# Editing a nanobody against a DUF4365 domain-containing protein

The target was a DUF4365 domain-containing protein from Bacillales, or possibly one domain of it.

Target sequence: MQFVTTPGVERLGSRDWNLIITIVTRLYQDNEYFLSFEAKTGNTVVTDGNENHLCTIDKLIFPPYVKVWAIYGDDGNSKYYTFLLPEEY

Starting nanobody: QVQLQESGGGLVQAGGSLRLSCAASGTTSSIYSMGWYRQAPGKERELVAGINSDDLTLYADSVKSRFTISRDNAKNTVYLQMNSLKPEDTAVYYCAATLIGDSEPKYWGQGTQVTVSS

Predicted structure:
């Protein structure tokens, strides 16, 4: 499993990628292929592509007022998630 | 107390390949992750690839599938295999190390120039 960032996510600054990658890897085991990260009241809420709640993280892993997507891809050689801002889609 | 030494840069034609190496020395047991950043003239330094102590890899989208990061724990060395090189890959490539407990790189190499001609 590989992980990929876009310029928009890179510009958010330093992130706890170990925690983020751990969360995404766990959700991959649950067949969750579209993830939306959004800050809510000092926590981070993760939903799927249909706004269903997947988990809540008791810290801000991305800045407040930003939404970050993680989208599963498979190019035949590797399986990966791409982290991107919605406007980069 | 970590020193990083890059090698393997040079001039290459578009479509070609290069392999960068970064050897770490000093208190290497404190290193959690290592990676590569690049800086082209007039641009900000940007992430290229990283690898952590669990062998999980992180790539910039612009290099996904063309570049591969790997490491040799016995030698405290990380490698960047760069295939299908494009002129826009031209930059100074820096090795960086992030320590246990830190969220951003603390140690940097001096850089190695990669130039891709069309």
């Amino acid at each position: 499993m590989q992980f990929v960032t876009t310029p928009g996510v890179e510009r958010l600054g330093s992130r706890d990628w170990n925690l983020i990658i751990t969360i995404v890897t766990r959700l991959y085991q649950d067949n969750e292929y579209f993830l939306s990260f959004e800050a809510k009241t000092g926590n981070t809420v993760v939903t799927d592509g249909n706004e269903n709640h997947l988990c809540t993280i008791d810290k801000l892993i991305f800045p407040p007022y930003v939404k970050v997507w993680a989208i599963y891809g498979d190019d035949g050689n590797s399986k990966y998630y791409t982290f991107l801002l919605p406007e980069e889609y | 107390q970590v020193q990083l030494q890059e090698s393997g840069g040079g001039l290459v034609q578009a479509g070609g390949s290069l392999r960068l190496s970064c050897a770490a020395s000093g208190t290497t047991s404190s290193i959690y992750s290592m990676g590569w950043y690049r800086q082209a003239p007039g641009k900000e330094r940007e992430l290229v690839a990283g690898i952590n102590s669990d062998d999980l890899t992180l790539y910039a989208d612009s290099v996904k599938s063309r570049f591969t990061i790997s490491r040799d724990n016995a030698k405290n060395t990380v490698y960047l295999q760069m295939n299908s090189l494009k002129p826009e890959d031209t930059a100074v490539y820096y090795c960086a190390a992030t320590l246990i407990g830190d969220s951003e790189p603390k140690y940097w190499g001096q850089g190695t120039q990669v130039t891709v001609s069309s």

All structures and binding outcomes here were computed, not measured.

## Trial 1: G101->D

The G101->D variant was predicted to be better able to bind the target than the starting design. Binder position 101 (numbered sequentially along the chain) lay in CDR3 and made no lasting target contact as either glycine or aspartate, so contacts did not explain the gain. Replacing a flexible glycine may have steadied the loop. This variant became the reference, the best design so far and the base for further edits.

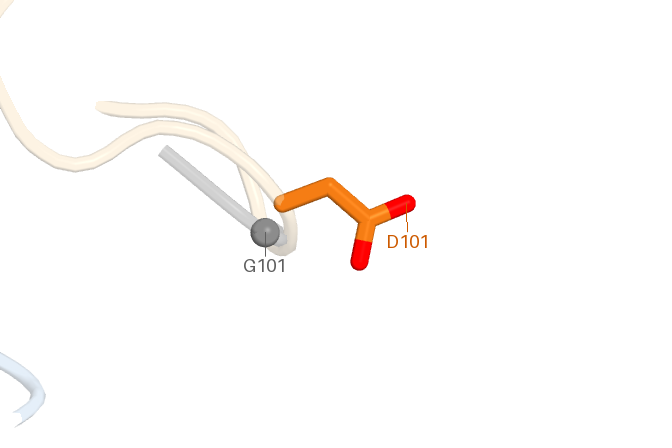
G101->D, with the old binder laid onto the new pose, the old residue gray and the new one orange; target residues, blue in close-ups, are too distant to appear here. Here and below, any dashes link polar atoms that lie close in one sampled model; the description keeps to bonds found in a majority of the models.

## Trial 2: T57->P

From what the model said, T57->P likely enhanced binding greatly. In CDR2, T57 had formed a backbone hydrogen bond with target F3. Proline preserved that bond and also rested against target Q2, while neighboring binder L58 gained contact with target V4 and T5. The proline ring restricts the backbone, and it plausibly held this stretch in a shape suited to pairing with the target's N-terminal strand. The edit was kept.

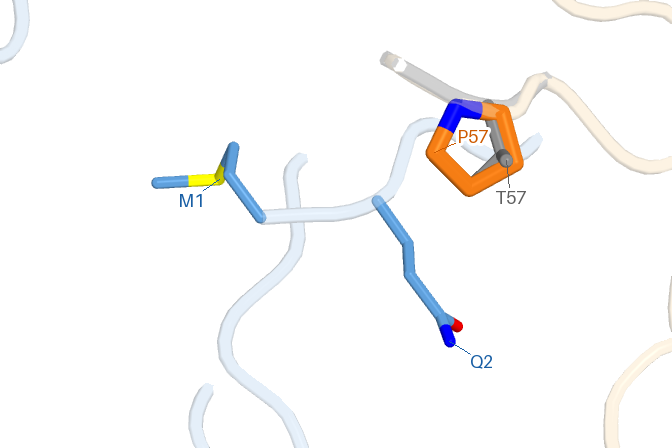
T57->P with target M1 and Q2.

## Trial 3: S103->Y

In this model, S103->Y appeared to leave the binder far worse at binding the target. The CDR3 serine had sat against target D16. Tyrosine retained that contact, reached target K59 and hydrogen-bonded to it. In the framework, binder L47 met target E10, and binder E46 lost its unfavorable proximity to that same acid.

These changes looked helpful and did not account for the loss. One possibility was that the bulky ring fitted only at a cost to the loop's shape. Serine stayed.

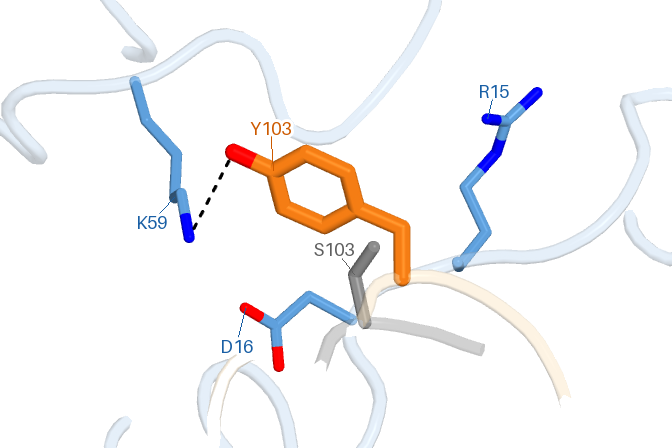
S103->Y with target R15, D16 and K59.

## Trial 4: Y59->F

With Y59->F in place, predicted binding was about the same as for the reference. Either ring at this CDR2 position lay against target Q2, and the main-chain hydrogen bonds to target F3 and T5 persisted. The edit removed only a hydroxyl, which those contacts apparently did not need. It was not adopted.

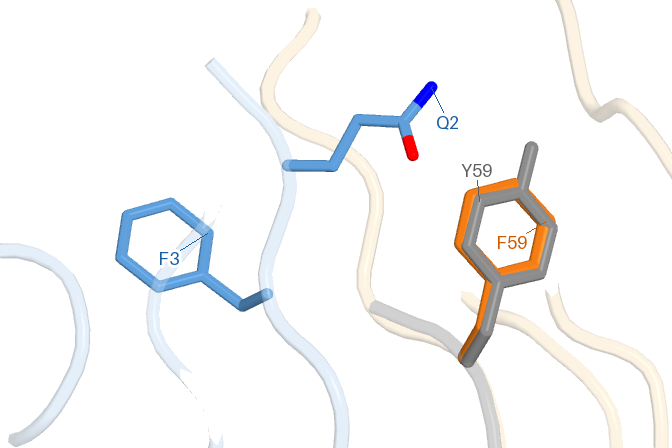
Y59->F with target Q2 and F3.

## Trial 5: Y32->D

The Y32->D variant was expected to bind the target better than the reference did. The CDR1 tyrosine had leaned on target N18, whereas aspartate hydrogen-bonded to it. Binder N52 also settled against N18 and formed its own hydrogen bond. An asparagine amide can both donate and accept hydrogen bonds, so small polar partners probably suited it better than an aromatic ring. D32 was carried forward.

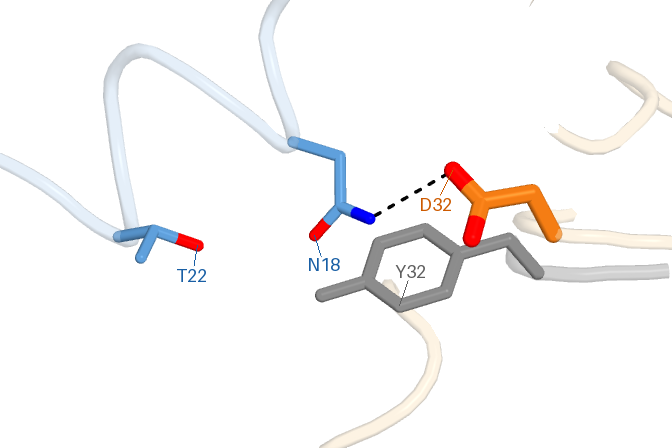
Y32->D with target N18 and T22.

## Trial 6: S33->M/S103->D

According to the model, S33->M/S103->D likely enhanced binding. In CDR1, S33 had no stable partner, but the longer methionine reached target W17 and N18. In CDR3, position 103 exchanged serine's contact with target D16 for a salt bridge to target K59 and a backbone hydrogen bond with target R15. Binder D101 also gained a hydrogen bond to K59 involving the backbone.

The new acid lay near the negative charge of D16, a cost the gains seemingly outweighed. Neither edit was tested alone, so neither could take the credit. Both entered the reference.

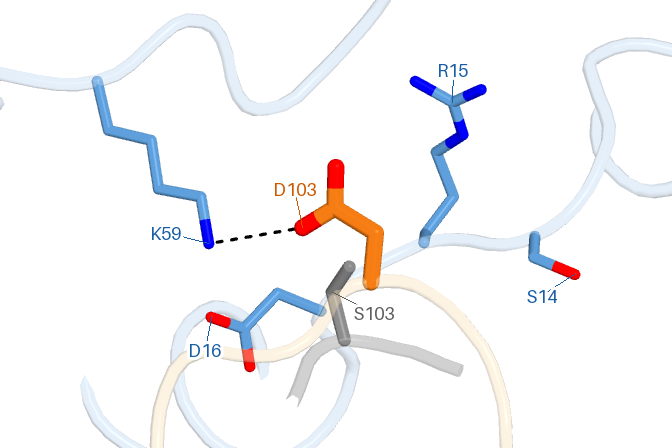
S103->D with target S14, R15, D16 and K59.

## Trial 7: P105->N

In this model, P105->N appeared to make the nanobody a worse binder. The CDR3 proline had only grazed target S14, and asparagine found no lasting contact. Binder L58 gained contact with target F83, but binder Y59 lost target Q2, and the hydrogen bonds from binder D101 to target K59 and from binder D103 to target R15 disappeared. Proline may have helped by bracing the loop for its neighbors, and it was retained.

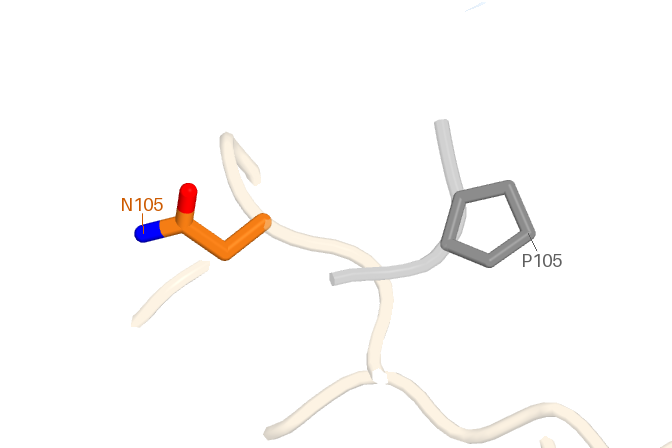
P105->N, with the old binder laid onto the new pose and no target residue near enough to draw.

## Trial 8: D102->K

With D102->K in place, computed binding roughly matched the reference. This CDR3 aspartate had brushed target D16, and lysine only skimmed target R15 and D16. Next door, binder D103 traded its backbone hydrogen bond with R15 for simple packing. Reversing a charge near D16 might have been expected to help, but position 102 seemed too loosely engaged to matter. The reference kept D102.

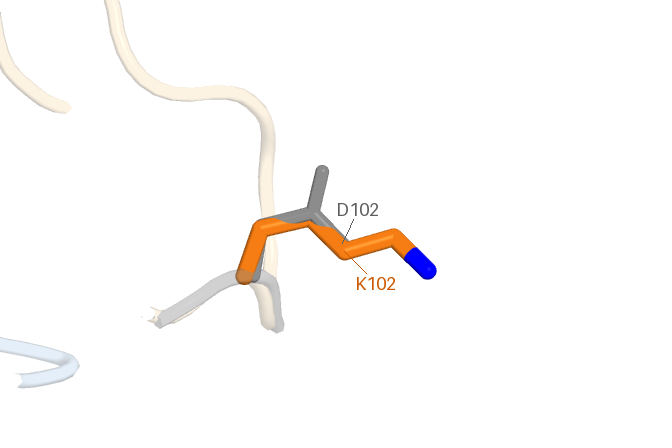
D102->K, with no target residue near enough to draw.

## Trial 9: L58->D

The L58->D variant was predicted to be far less able to bind the target. The CDR2 leucine had nestled among target F3, V4, T5 and W17, a largely hydrophobic patch. With aspartate, the model could not place the binder reliably, so there were no new contacts to interpret. Losing the nonpolar packing and pressing a charge against that patch was the likely problem. Leucine stayed.

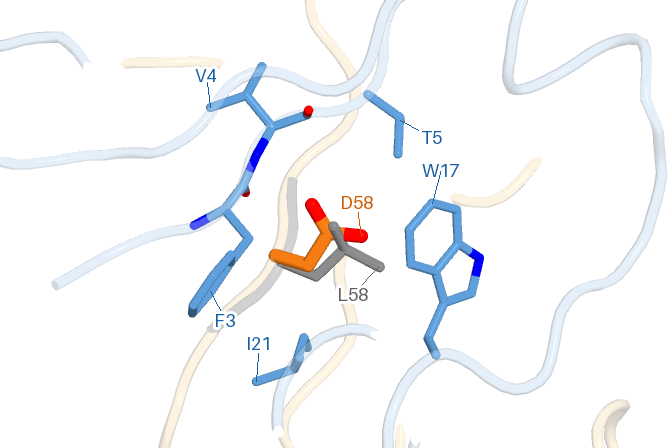
L58->D, with the variant laid onto the earlier design's pose beside target F3, V4, T5, W17 and I21.

## Trial 10: L56->Y

From what the model said, L56->Y likely had little effect on binding. In CDR2, leucine already covered target F3, I21 and T25. Tyrosine covered the same residues and extended to target M1, while binder D103 added packing against target R15. Leucine apparently supplied enough nonpolar surface, and touching a chain terminus, which is often mobile, may have been worth little. The edit was set aside.

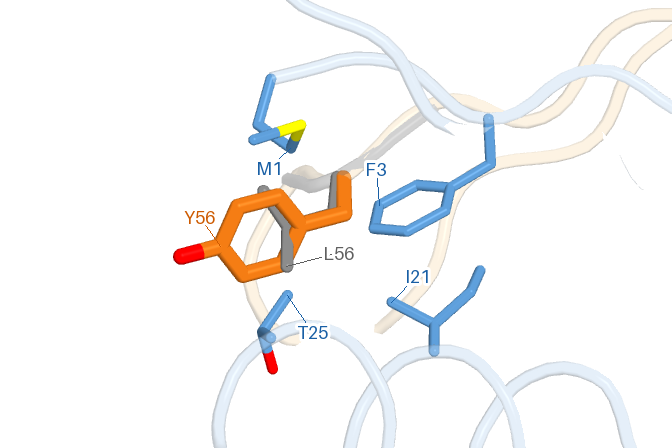
L56->Y with target M1, F3, I21 and T25.

## Trial 11: P57->T/D103->E

In this model, P57->T/D103->E appeared to leave the binder worse at binding the target. The restored CDR2 threonine kept the backbone bond to target F3 but lost target Q2. In CDR3, glutamate gave up the salt bridge to target K59 and the backbone bond to target R15, making only glancing contact with those residues and target S14, D16 and L60. Binder N52 and L58 lost packing against target N18 and V4, respectively, and binder D101 lost its bond to K59.

Undoing the proline probably hurt, given trial 2. Glutamate may also have been too long for this site, but its share could not be separated. Neither edit was kept.

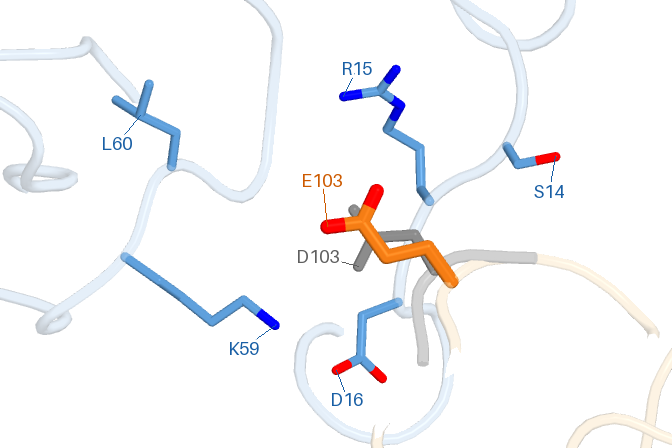
D103->E with target S14, R15, D16, K59 and L60.

## Trial 12: M33->A/D103->N

With M33->A/D103->N in place, predicted binding was far weaker than for the reference. Alanine in CDR1 no longer reached target W17 and N18. Asparagine in CDR3, similar in shape to aspartate but neutral, replaced the links to target K59 and R15 with a backbone hydrogen bond to target S14. Binder D101 also let go of K59, while binder L47 gained contact with target E10.

Any relief from removing a negative charge near target D16 seemed too small to offset the lost packing and salt bridge, though the damage could not be assigned to either edit. Both were discarded.

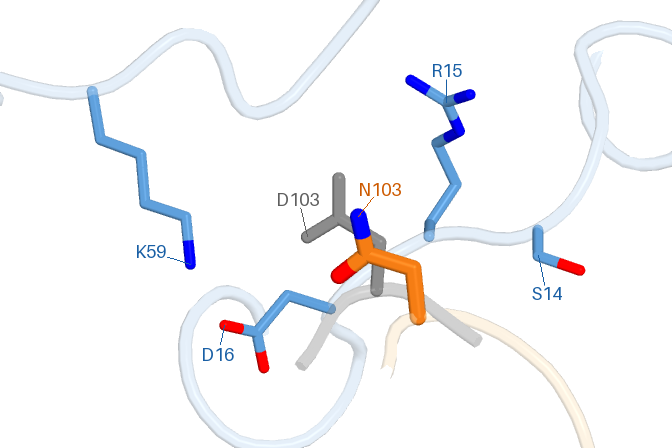
D103->N with target S14, R15, D16 and K59.

## Trial 13: Y59->F

Retried on the updated reference, Y59->F was predicted to leave the binder about as able to bind the target. The CDR2 backbone bonds to target F3 and T5 survived. This time the ring lost contact with target Q2, and binder framework residue K64 lost its salt bridge to target D75, which suggested that neither contact was decisive. Y59 remained.

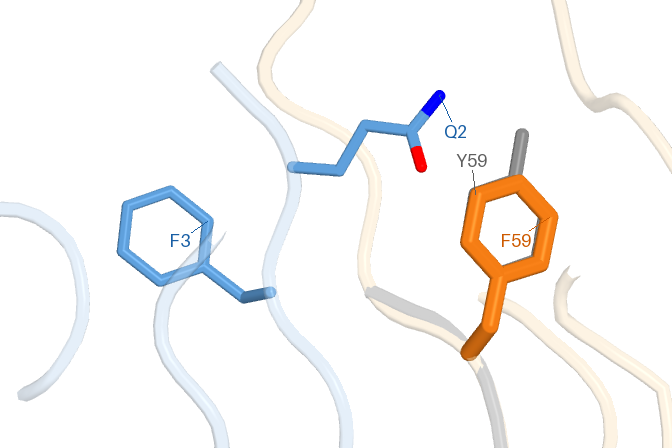
Y59->F with target Q2 and F3.

## Trial 14: N52->D

According to the model, N52->D likely diminished binding. The CDR2 asparagine had both touched and hydrogen-bonded to target N18. Aspartate stayed against N18 and also met target I21, but lost the hydrogen bond, although binder S53 formed one to N18 instead. The cost may have come from removing the amide's donor group, or from placing a charge beside nonpolar I21. N52 was retained.

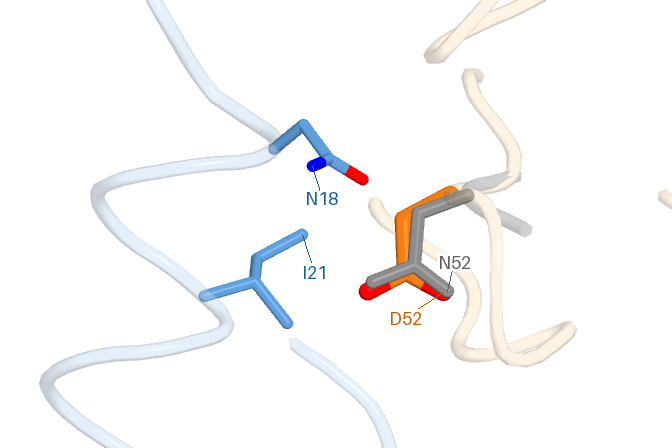
N52->D with target N18 and I21.

## Trial 15: E104->D

In this model, E104->D appeared to leave the binder no better or worse at binding. The CDR3 glutamate had hardly reached target S14, while aspartate sat against it and formed a hydrogen bond. Meanwhile, binder D103 swapped its backbone bond with target R15 for packing, so gain and loss may have cancelled. The reference was unchanged.

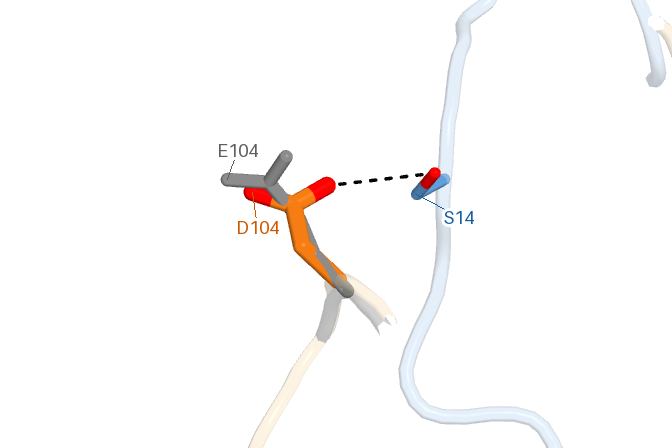
E104->D with target S14.

## Trial 16: E104->Y

With E104->Y in place, modelled binding was about the same as for the reference. Tyrosine made fuller contact with target S14 than glutamate had, and binder D103 gained a backbone hydrogen bond to S14, while binder Y59 lost contact with target Q2. Since acids and an aromatic ring performed alike, position 104 seemed permissive. The edit was not kept.

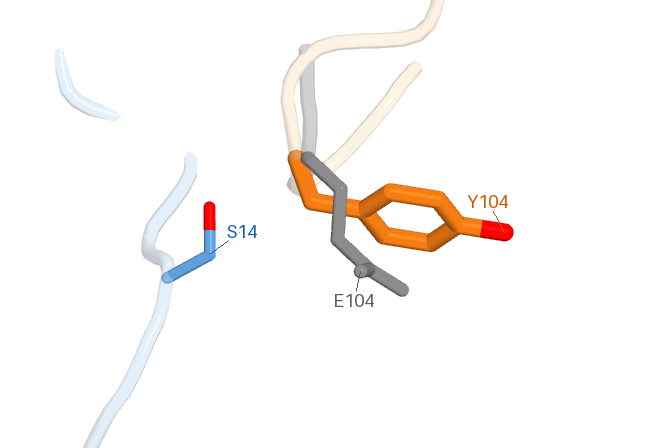
E104->Y with target S14.

## The best design

The best design was the one from trial 6, carrying Y32->D/S33->M/T57->P/G101->D/S103->D. It was predicted to bind far better than the starting nanobody, and its interface was modelled with confidence.

Final sequence: QVQLQESGGGLVQAGGSLRLSCAASGTTSSIDMMGWYRQAPGKERELVAGINSDDLPLYADSVKSRFTISRDNAKNTVYLQMNSLKPEDTAVYYCAATLIDDDEPKYWGQGTQVTVSS

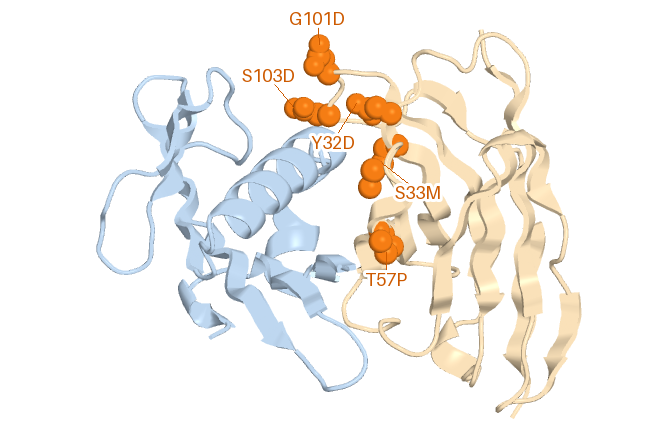
The whole final complex, with the target pale blue, the binder pale orange and the side chains that differ from the start as orange spheres.

## What this target wants from a binder

The predictions favored backbone pairing with target F3 and T5, through binder P57, Y59 and D61. Proline was strongly preferred to threonine at binder position 57, and hydrophobic leucine to aspartate at 58. Position 56 accepted leucine or tyrosine, and 59 accepted tyrosine or phenylalanine.

Around target W17 and N18, they favored small hydrogen-bonding side chains, binder D32 and neutral N52. In CDR3, they favored aspartate at 101 and proline at 105. A long nonpolar M33 reaching target W17 and a short acidic D103 facing target K59 were supported as a pair, while the substitutions tried at binder 102 and 104 made little difference.

The predictions argued against an acid at binder 58 or 52, a bulky ring at 103, giving up either of those prolines, and shortening M33 while neutralizing D103. Added contacts alone were a poor guide, since new tyrosines at 56, 103 and 104 all touched more of the target without improving predicted binding.